Side-chain swaps in a nanobody against a methyltransferase domain

The starting design was a 126-residue nanobody, modelled against a methyltransferase domain-containing protein.

Target sequence: MSDDFAQVRATYDTVAADYAARFPATEPEDALELAVIDHFVTRLGPQPTVLDAGCGTGRMSRYLADRGCRTVGLDLSPGMVAMARRDHPNLSFSVGSIVGLPYADGCFDAAMYWYSVIHSPDELLPRIVAEAARVVRPGGHVLIAFQVGSGSRDVANGYRALGHDVTLTRFHRSLTQMADALEDGGFGVVVRLERGPGPEEKDPQGFVVARGSA

Starting nanobody: QVQLVESGGGLVQAGDSLRLSCAASGRTFSFSNSGWFRQALGKEREFVAVIIWFFGKTYYTDSVKGRFTISRDNAKNTVYLQMNSLKPEDTAVYYCARGVFDKGDGYIELDDFHYWGQGTQVTVSS

Residues are numbered sequentially along each chain, without an antibody numbering scheme. All structures, and all gains and losses in binding, are computational estimates rather than measurements.

The nanobody made contact through all three binding loops. CDR1 lay along the target's loop at Pro199 and Glu200. CDR2 set aromatic side chains against a largely helical surface that included the target's Tyr19, Arg22, Phe23, Tyr159 and Leu162. CDR3 supplied salt bridges, among them Lys103 to the target's Glu33 and Glu201, and Asp105 to the target's Arg170. Each trial altered the running best, initially this design.

Trial 1 combined Phe31Tyr and Asp102Leu, and predicted binding deteriorated. Phe31 had packed against the target's Phe23, Glu27, Pro28 and Glu200, while Asp102 had hydrogen-bonded to its Gln147 and Gln205. Leucine cannot make those side-chain bonds, and tyrosine adds a hydroxyl needing room. The variant had no reliable placement, and either swap could have been responsible.

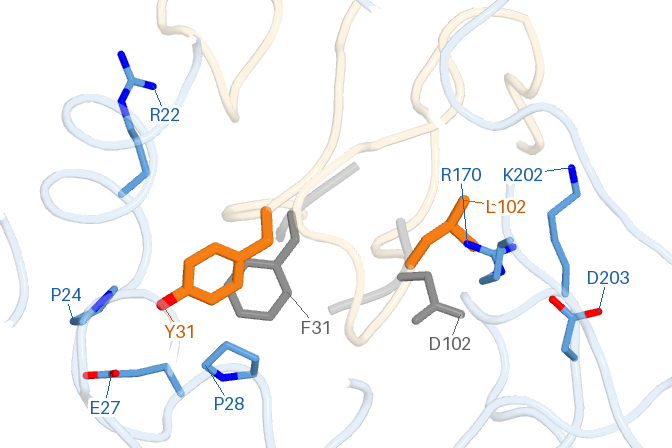
Phe31Tyr and Asp102Leu near the target's Glu27, Pro28, Arg170 and Asp203, with old side chains gray, new ones orange and target residues blue. The close-ups each come from a single predicted structure, whose polar contacts are dashed; the text follows the consensus of the predictions, so the two can differ.

In trial 2, Lys103Arg was computed to rank below the running best. Besides its salt bridges, Lys103 had packed on the target's Pro28, Glu29 and Tyr115 and hydrogen-bonded to that tyrosine. Arginine retains the charge, but its broader tip may have fitted poorly so near the target's positive Arg195. No dependable pose emerged to confirm this.

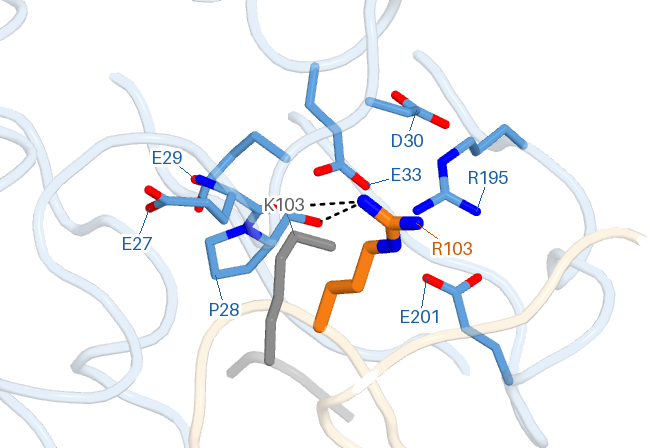
Lys103Arg among the target's Glu29, Glu33, Arg195 and Glu201.

Phe29Asp, in trial 3, weakened the expected affinity. The ring had rested on the target's Glu200. Aspartate offers less packing surface and could bring negative charge to an already acidic loop, although the variant's position was too uncertain to show this.

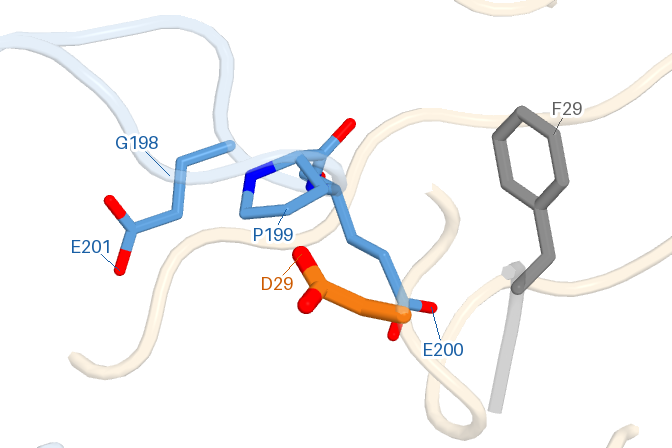
Phe29Asp laid onto the earlier pose, beside the target's Pro199, Glu200 and Glu201.

With Leu110Gln in trial 4, modelled binding declined. Leu110 had covered the target's Gly158, Ala161 and Leu162, a nonpolar helical patch with little to offer an amide. That mismatch was a plausible cause, though the new contacts could not be established.

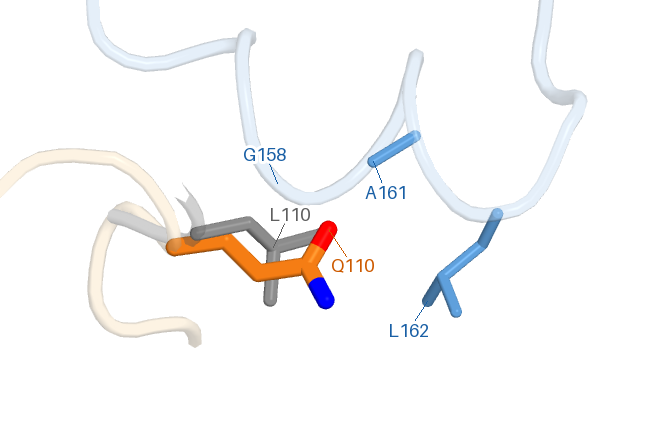
Leu110Gln beside the target's Gly158, Ala161 and Leu162.

Trial 5 paired Phe54Leu with Lys103Arg, and the prediction placed it below the running best. Phe54 had lain against the target's Tyr19, Arg22 and Phe23, neighbors well suited to an aromatic ring. The variant could not be positioned with confidence, and since Lys103Arg had already lost alone, leucine's own effect remained unknown.

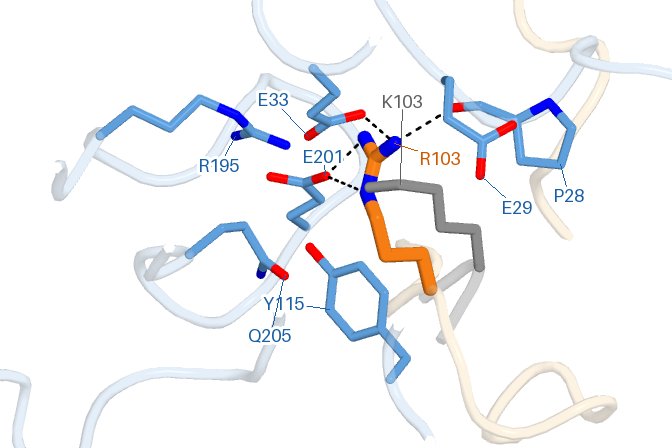
Lys103Arg near the target's Glu33, Tyr115, Arg195 and Glu201.

Val100Leu, in trial 6, improved the predicted affinity. Valine had packed only on the target's Lys202, whereas the longer leucine also reached Glu200. Charged side chains have nonpolar stems, and covering more of them probably outweighed the loss of hydrogen bonds from Ser32 to the target's Glu200 and from Asp102 to its Gln205. Leu100 was carried forward.

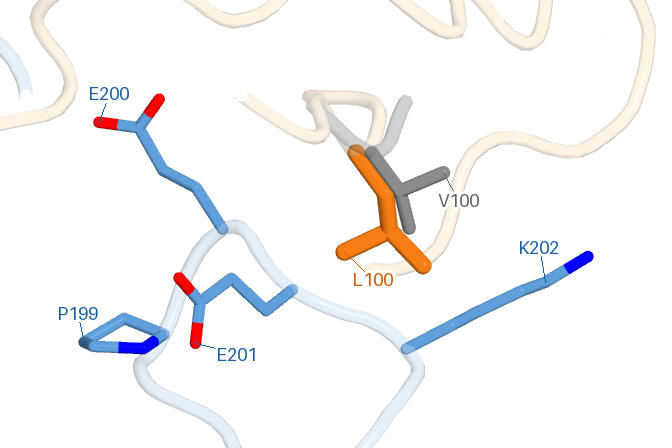
Val100Leu against the target's loop from Pro199 to Lys202.

Trial 7 introduced Tyr107Gly, and computed binding fell. The tyrosine had packed on the target's Arg153 and Val155. Glycine gave this up, although its backbone and that of Ile108 gained hydrogen bonds to the target's Tyr159. Those bonds apparently did not repay the missing ring, and glycine may also have loosened the loop.

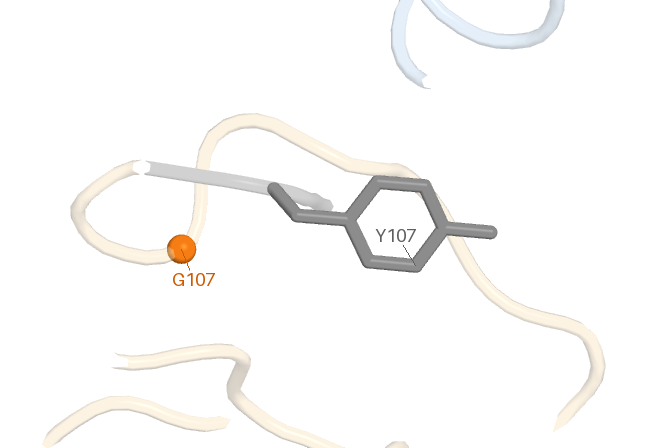
Tyr107Gly with the old binder laid onto the new pose and no target residue close enough to draw.

In trial 8, Tyr107Lys was predicted to rank far below the running best, and its placement was uncertain. Lysine replaced the ring with a flexible, positive chain where the target presented nonpolar Val155 and positive Arg153. Lost packing, perhaps compounded by repulsion, would fit both this result and the glycine result.

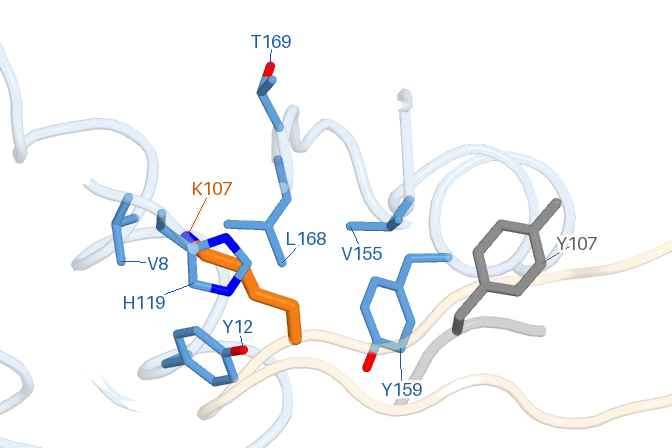
Tyr107Lys laid onto the earlier pose, near the target's Tyr12, Val155, Tyr159 and Leu168.

Phe54Gln with Tyr107Ile, in trial 9, lowered the expected affinity. Both swaps removed rings, one from the target's surface around Tyr19 and Phe23, the other from Arg153 and Val155. Isoleucine preserved nonpolar character but not the flat shape. No trustworthy pose resulted, and the two effects could not be separated.

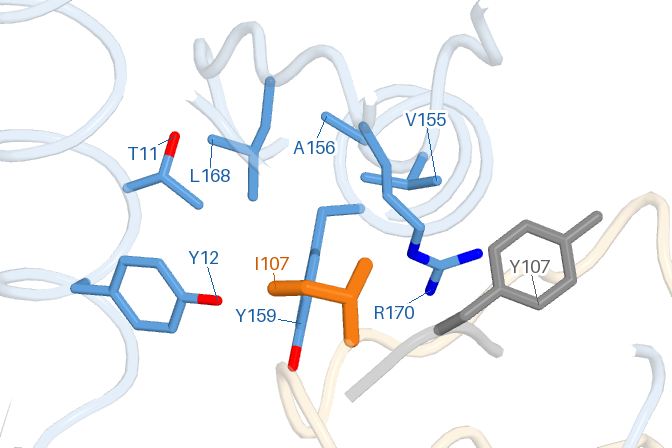
Tyr107Ile near the target's Tyr12, Val155, Tyr159 and Leu168.

Trial 10 joined Leu100Phe to Asp105Asn, and predicted binding worsened. Phenylalanine extended the packing at position 100 to the target's Glu201. Asp105 had nestled against the target's Ile118, His119 and Val155 while pairing with Arg170, but neutral asparagine only grazed them. Losing the salt bridge was a likely cost, although neither swap was tested alone.

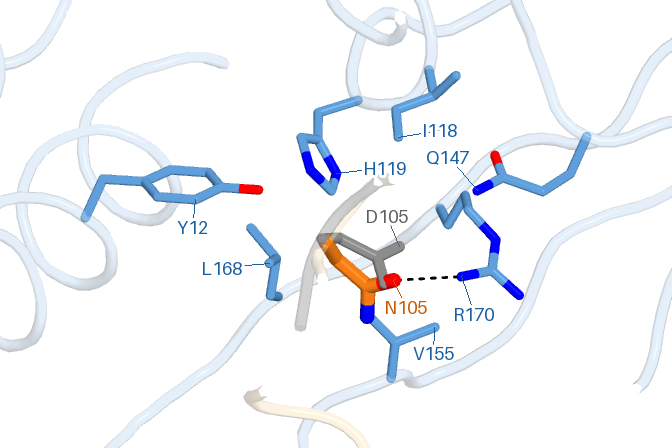
Asp105Asn among the target's Ile118, His119, Val155 and Arg170.

For Ser32Tyr with Asp102Lys, in trial 11, the calculation gave a result far below the running best. Small Ser32 had sat against the target's Glu200, where a ring might be crowded. Asp102 had by now formed a salt bridge with the target's Arg170, which lysine would be expected to repel. With no secure pose, both explanations remained conjecture.

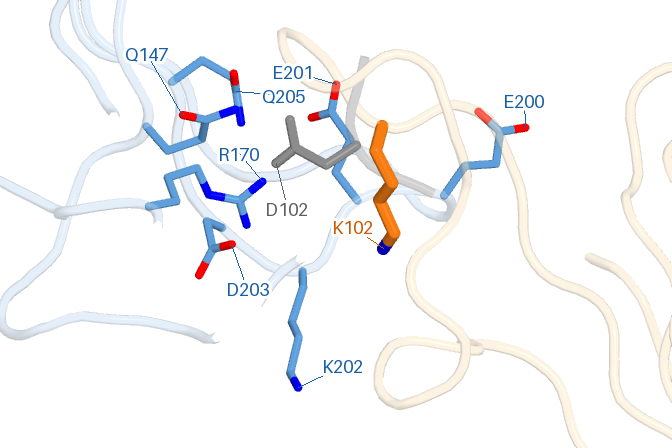
Asp102Lys near the target's Gln147, Arg170, Asp203 and Gln205.

Phe31Met with Ile52Phe, in trial 12, sharply weakened the modelled affinity. Methionine removed the ring that had lain on the target's Phe23, Glu27 and Pro28, while phenylalanine added bulk where Ile52 had met its Leu162. Either change of shape could have spoiled the fit, but the variant's contacts were unresolved.

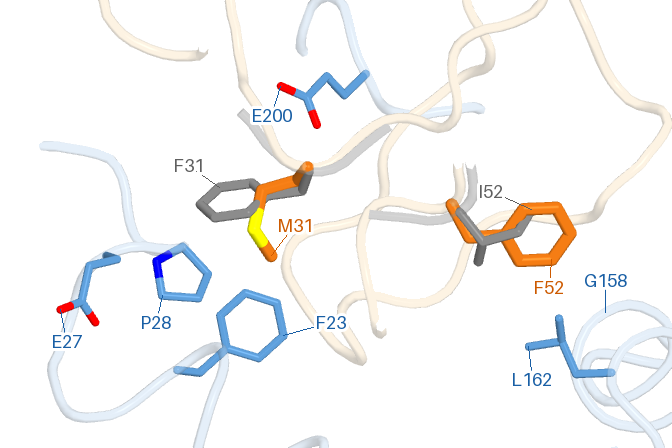
Phe31Met and Ile52Phe laid onto the earlier pose, near the target's Phe23, Pro28, Leu162 and Glu200.

Trial 13 made the swap Ser30Arg, and predicted binding improved. Serine had by then only brushed the target's Glu200. Arginine reached across to hydrogen-bond with the backbone of the target's Glu27, while its own backbone bonded to Glu200. Linking these two acidic loops plausibly helped, even though Asp112 lost its salt bridge to the target's Lys202. Arg30 joined Leu100 in the running best.

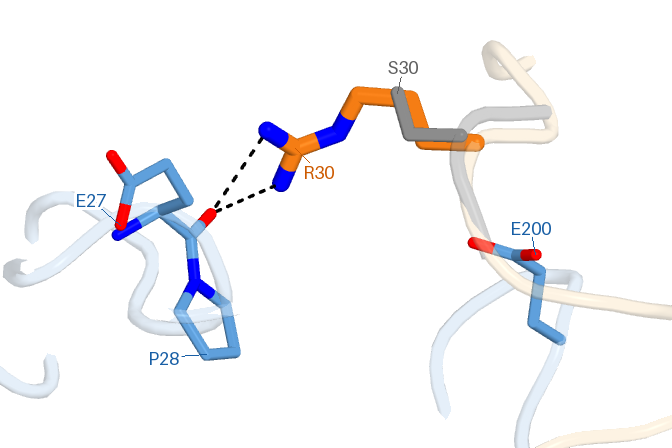
Ser30Arg beside the target's Glu27, Pro28 and Glu200.

In trial 14, Ile52Val with Lys103Arg was computed to fall far below the running best. Valine still touched the target's Leu162. Arginine kept the salt bridge to the target's Glu33, added one to Glu201 and bonded to the backbone of Pro28, but lost the packing on Pro28 and Glu29 and a backbone bond to Tyr19. These contacts did not explain so large a drop, and valine's share was unknown.

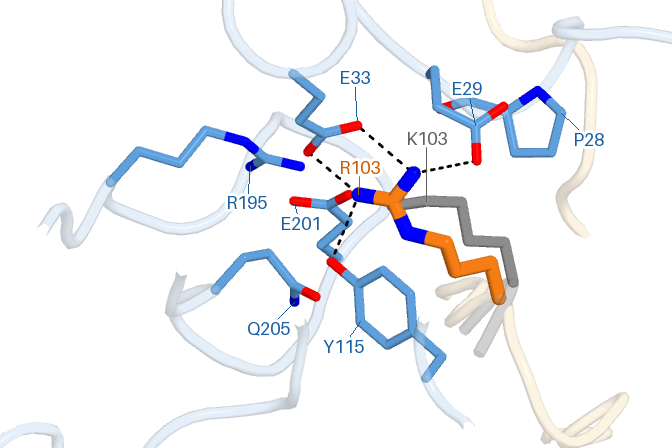
Lys103Arg among the target's Pro28, Glu33, Tyr115 and Glu201.

Gly106Leu, in trial 15, reduced the expected affinity. The glycine backbone had hydrogen-bonded to the target's Tyr19 and Tyr159. Leucine exchanged those bonds for packing on Val15, Tyr19 and Leu168, and Asp102 lost its bond to the target's Gln147. Having no side chain probably let glycine bring the loop close enough to bond.

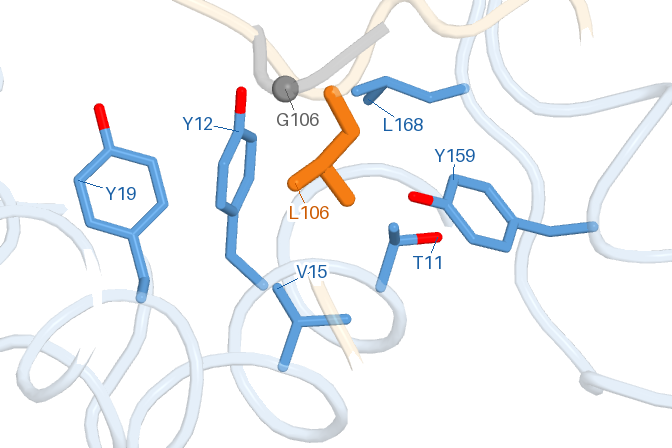
Gly106Leu near the target's Val15, Tyr19, Tyr159 and Leu168.

With Phe101Asn in trial 16, computed binding deteriorated greatly. Asparagine preserved the backbone hydrogen bond to the target's Glu200 but lost the ring's packing on Phe23. The nanobody shifted, and Arg30 lost its bond to the target's Glu27 while gaining a salt bridge to Glu200. The aromatic contact appeared to have helped hold the whole pose.

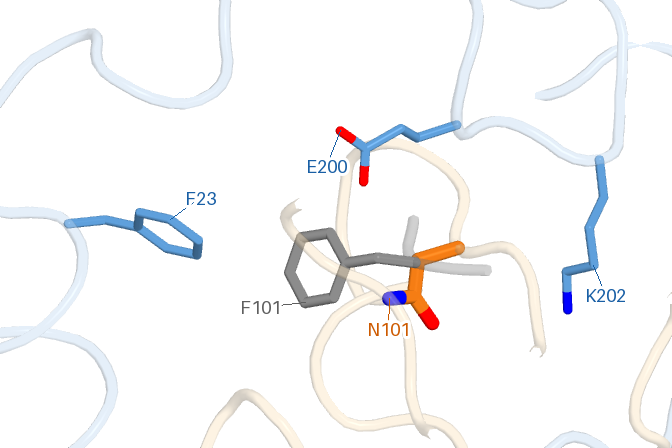
Phe101Asn near the target's Phe23, Glu200 and Lys202.

Trial 17 tested Phe55Ile, which was predicted to rank below the running best. Phenylalanine had spanned two target helices, touching Val15 and Asp18 on one and Tyr159 and Leu162 on the other. Isoleucine reached only Tyr159, suggesting that a nonpolar side chain also needed sufficient reach here.

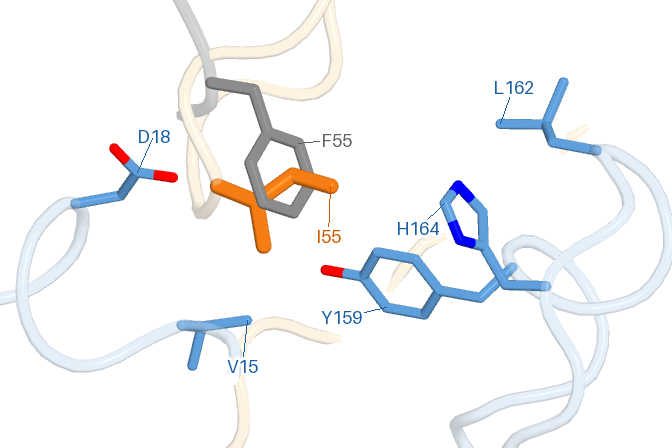
Phe55Ile between the target's Val15, Asp18, Tyr159 and Leu162.

Gly56Gln with Tyr59Asp, in trial 18, raised the predicted affinity. Glycine had scarcely met the target's Arg22, whereas glutamine packed on it and made a hydrogen bond. Phe54 regained packing on that arginine, while Trp53 lost its backbone bond to it. Asp59 gave up tyrosine's contact with the target's Leu162 and found no stable partner. Glutamine was the more visible contributor, but neither swap was isolated, and both were kept.

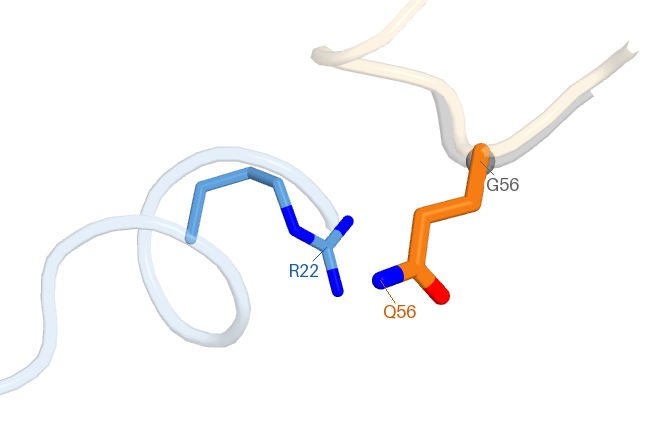
Gly56Gln beside the target's Arg22.

The best design overall therefore carried Ser30Arg, Gly56Gln, Tyr59Asp and Val100Leu. Its predicted binding was far better than that of the start, although the modelled interface was only moderately certain.

Final nanobody: QVQLVESGGGLVQAGDSLRLSCAASGRTFRFSNSGWFRQALGKEREFVAVIIWFFQKTDYTDSVKGRFTISRDNAKNTVYLQMNSLKPEDTAVYYCARGLFDKGDGYIELDDFHYWGQGTQVTVSS

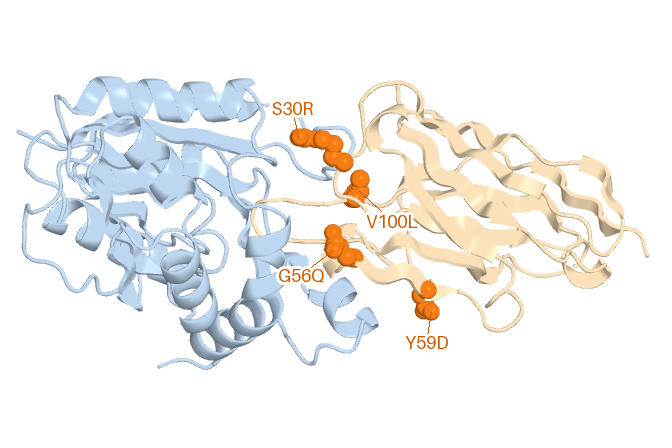
The final complex, with the target pale blue, the binder pale orange and side chains that differ from the start as orange spheres.

For this target, the predictions favored aromatic rings at several binder positions: Phe101 on the target's Phe23, Phe55 across its two helices, Phe29 on its Glu200 and Tyr107 on its Val155. They favored Leu110 on the nonpolar patch around the target's Leu162, Lys103 toward its Glu33, and Gly106 where the backbone met its Tyr19 and Tyr159. Support for Phe31, Phe54 and the aspartates at 102 and 105, both facing the target's Arg170, came only from paired swaps.

The predicted gains came from lengthening small residues near the target's loops and Arg22: leucine at binder position 100, arginine at 30 and, in company with Asp59, glutamine at 56. The predictions argued against replacing the packing rings with smaller or charged groups, making position 110 polar, adding bulk at 106, or treating arginine as interchangeable with Lys103.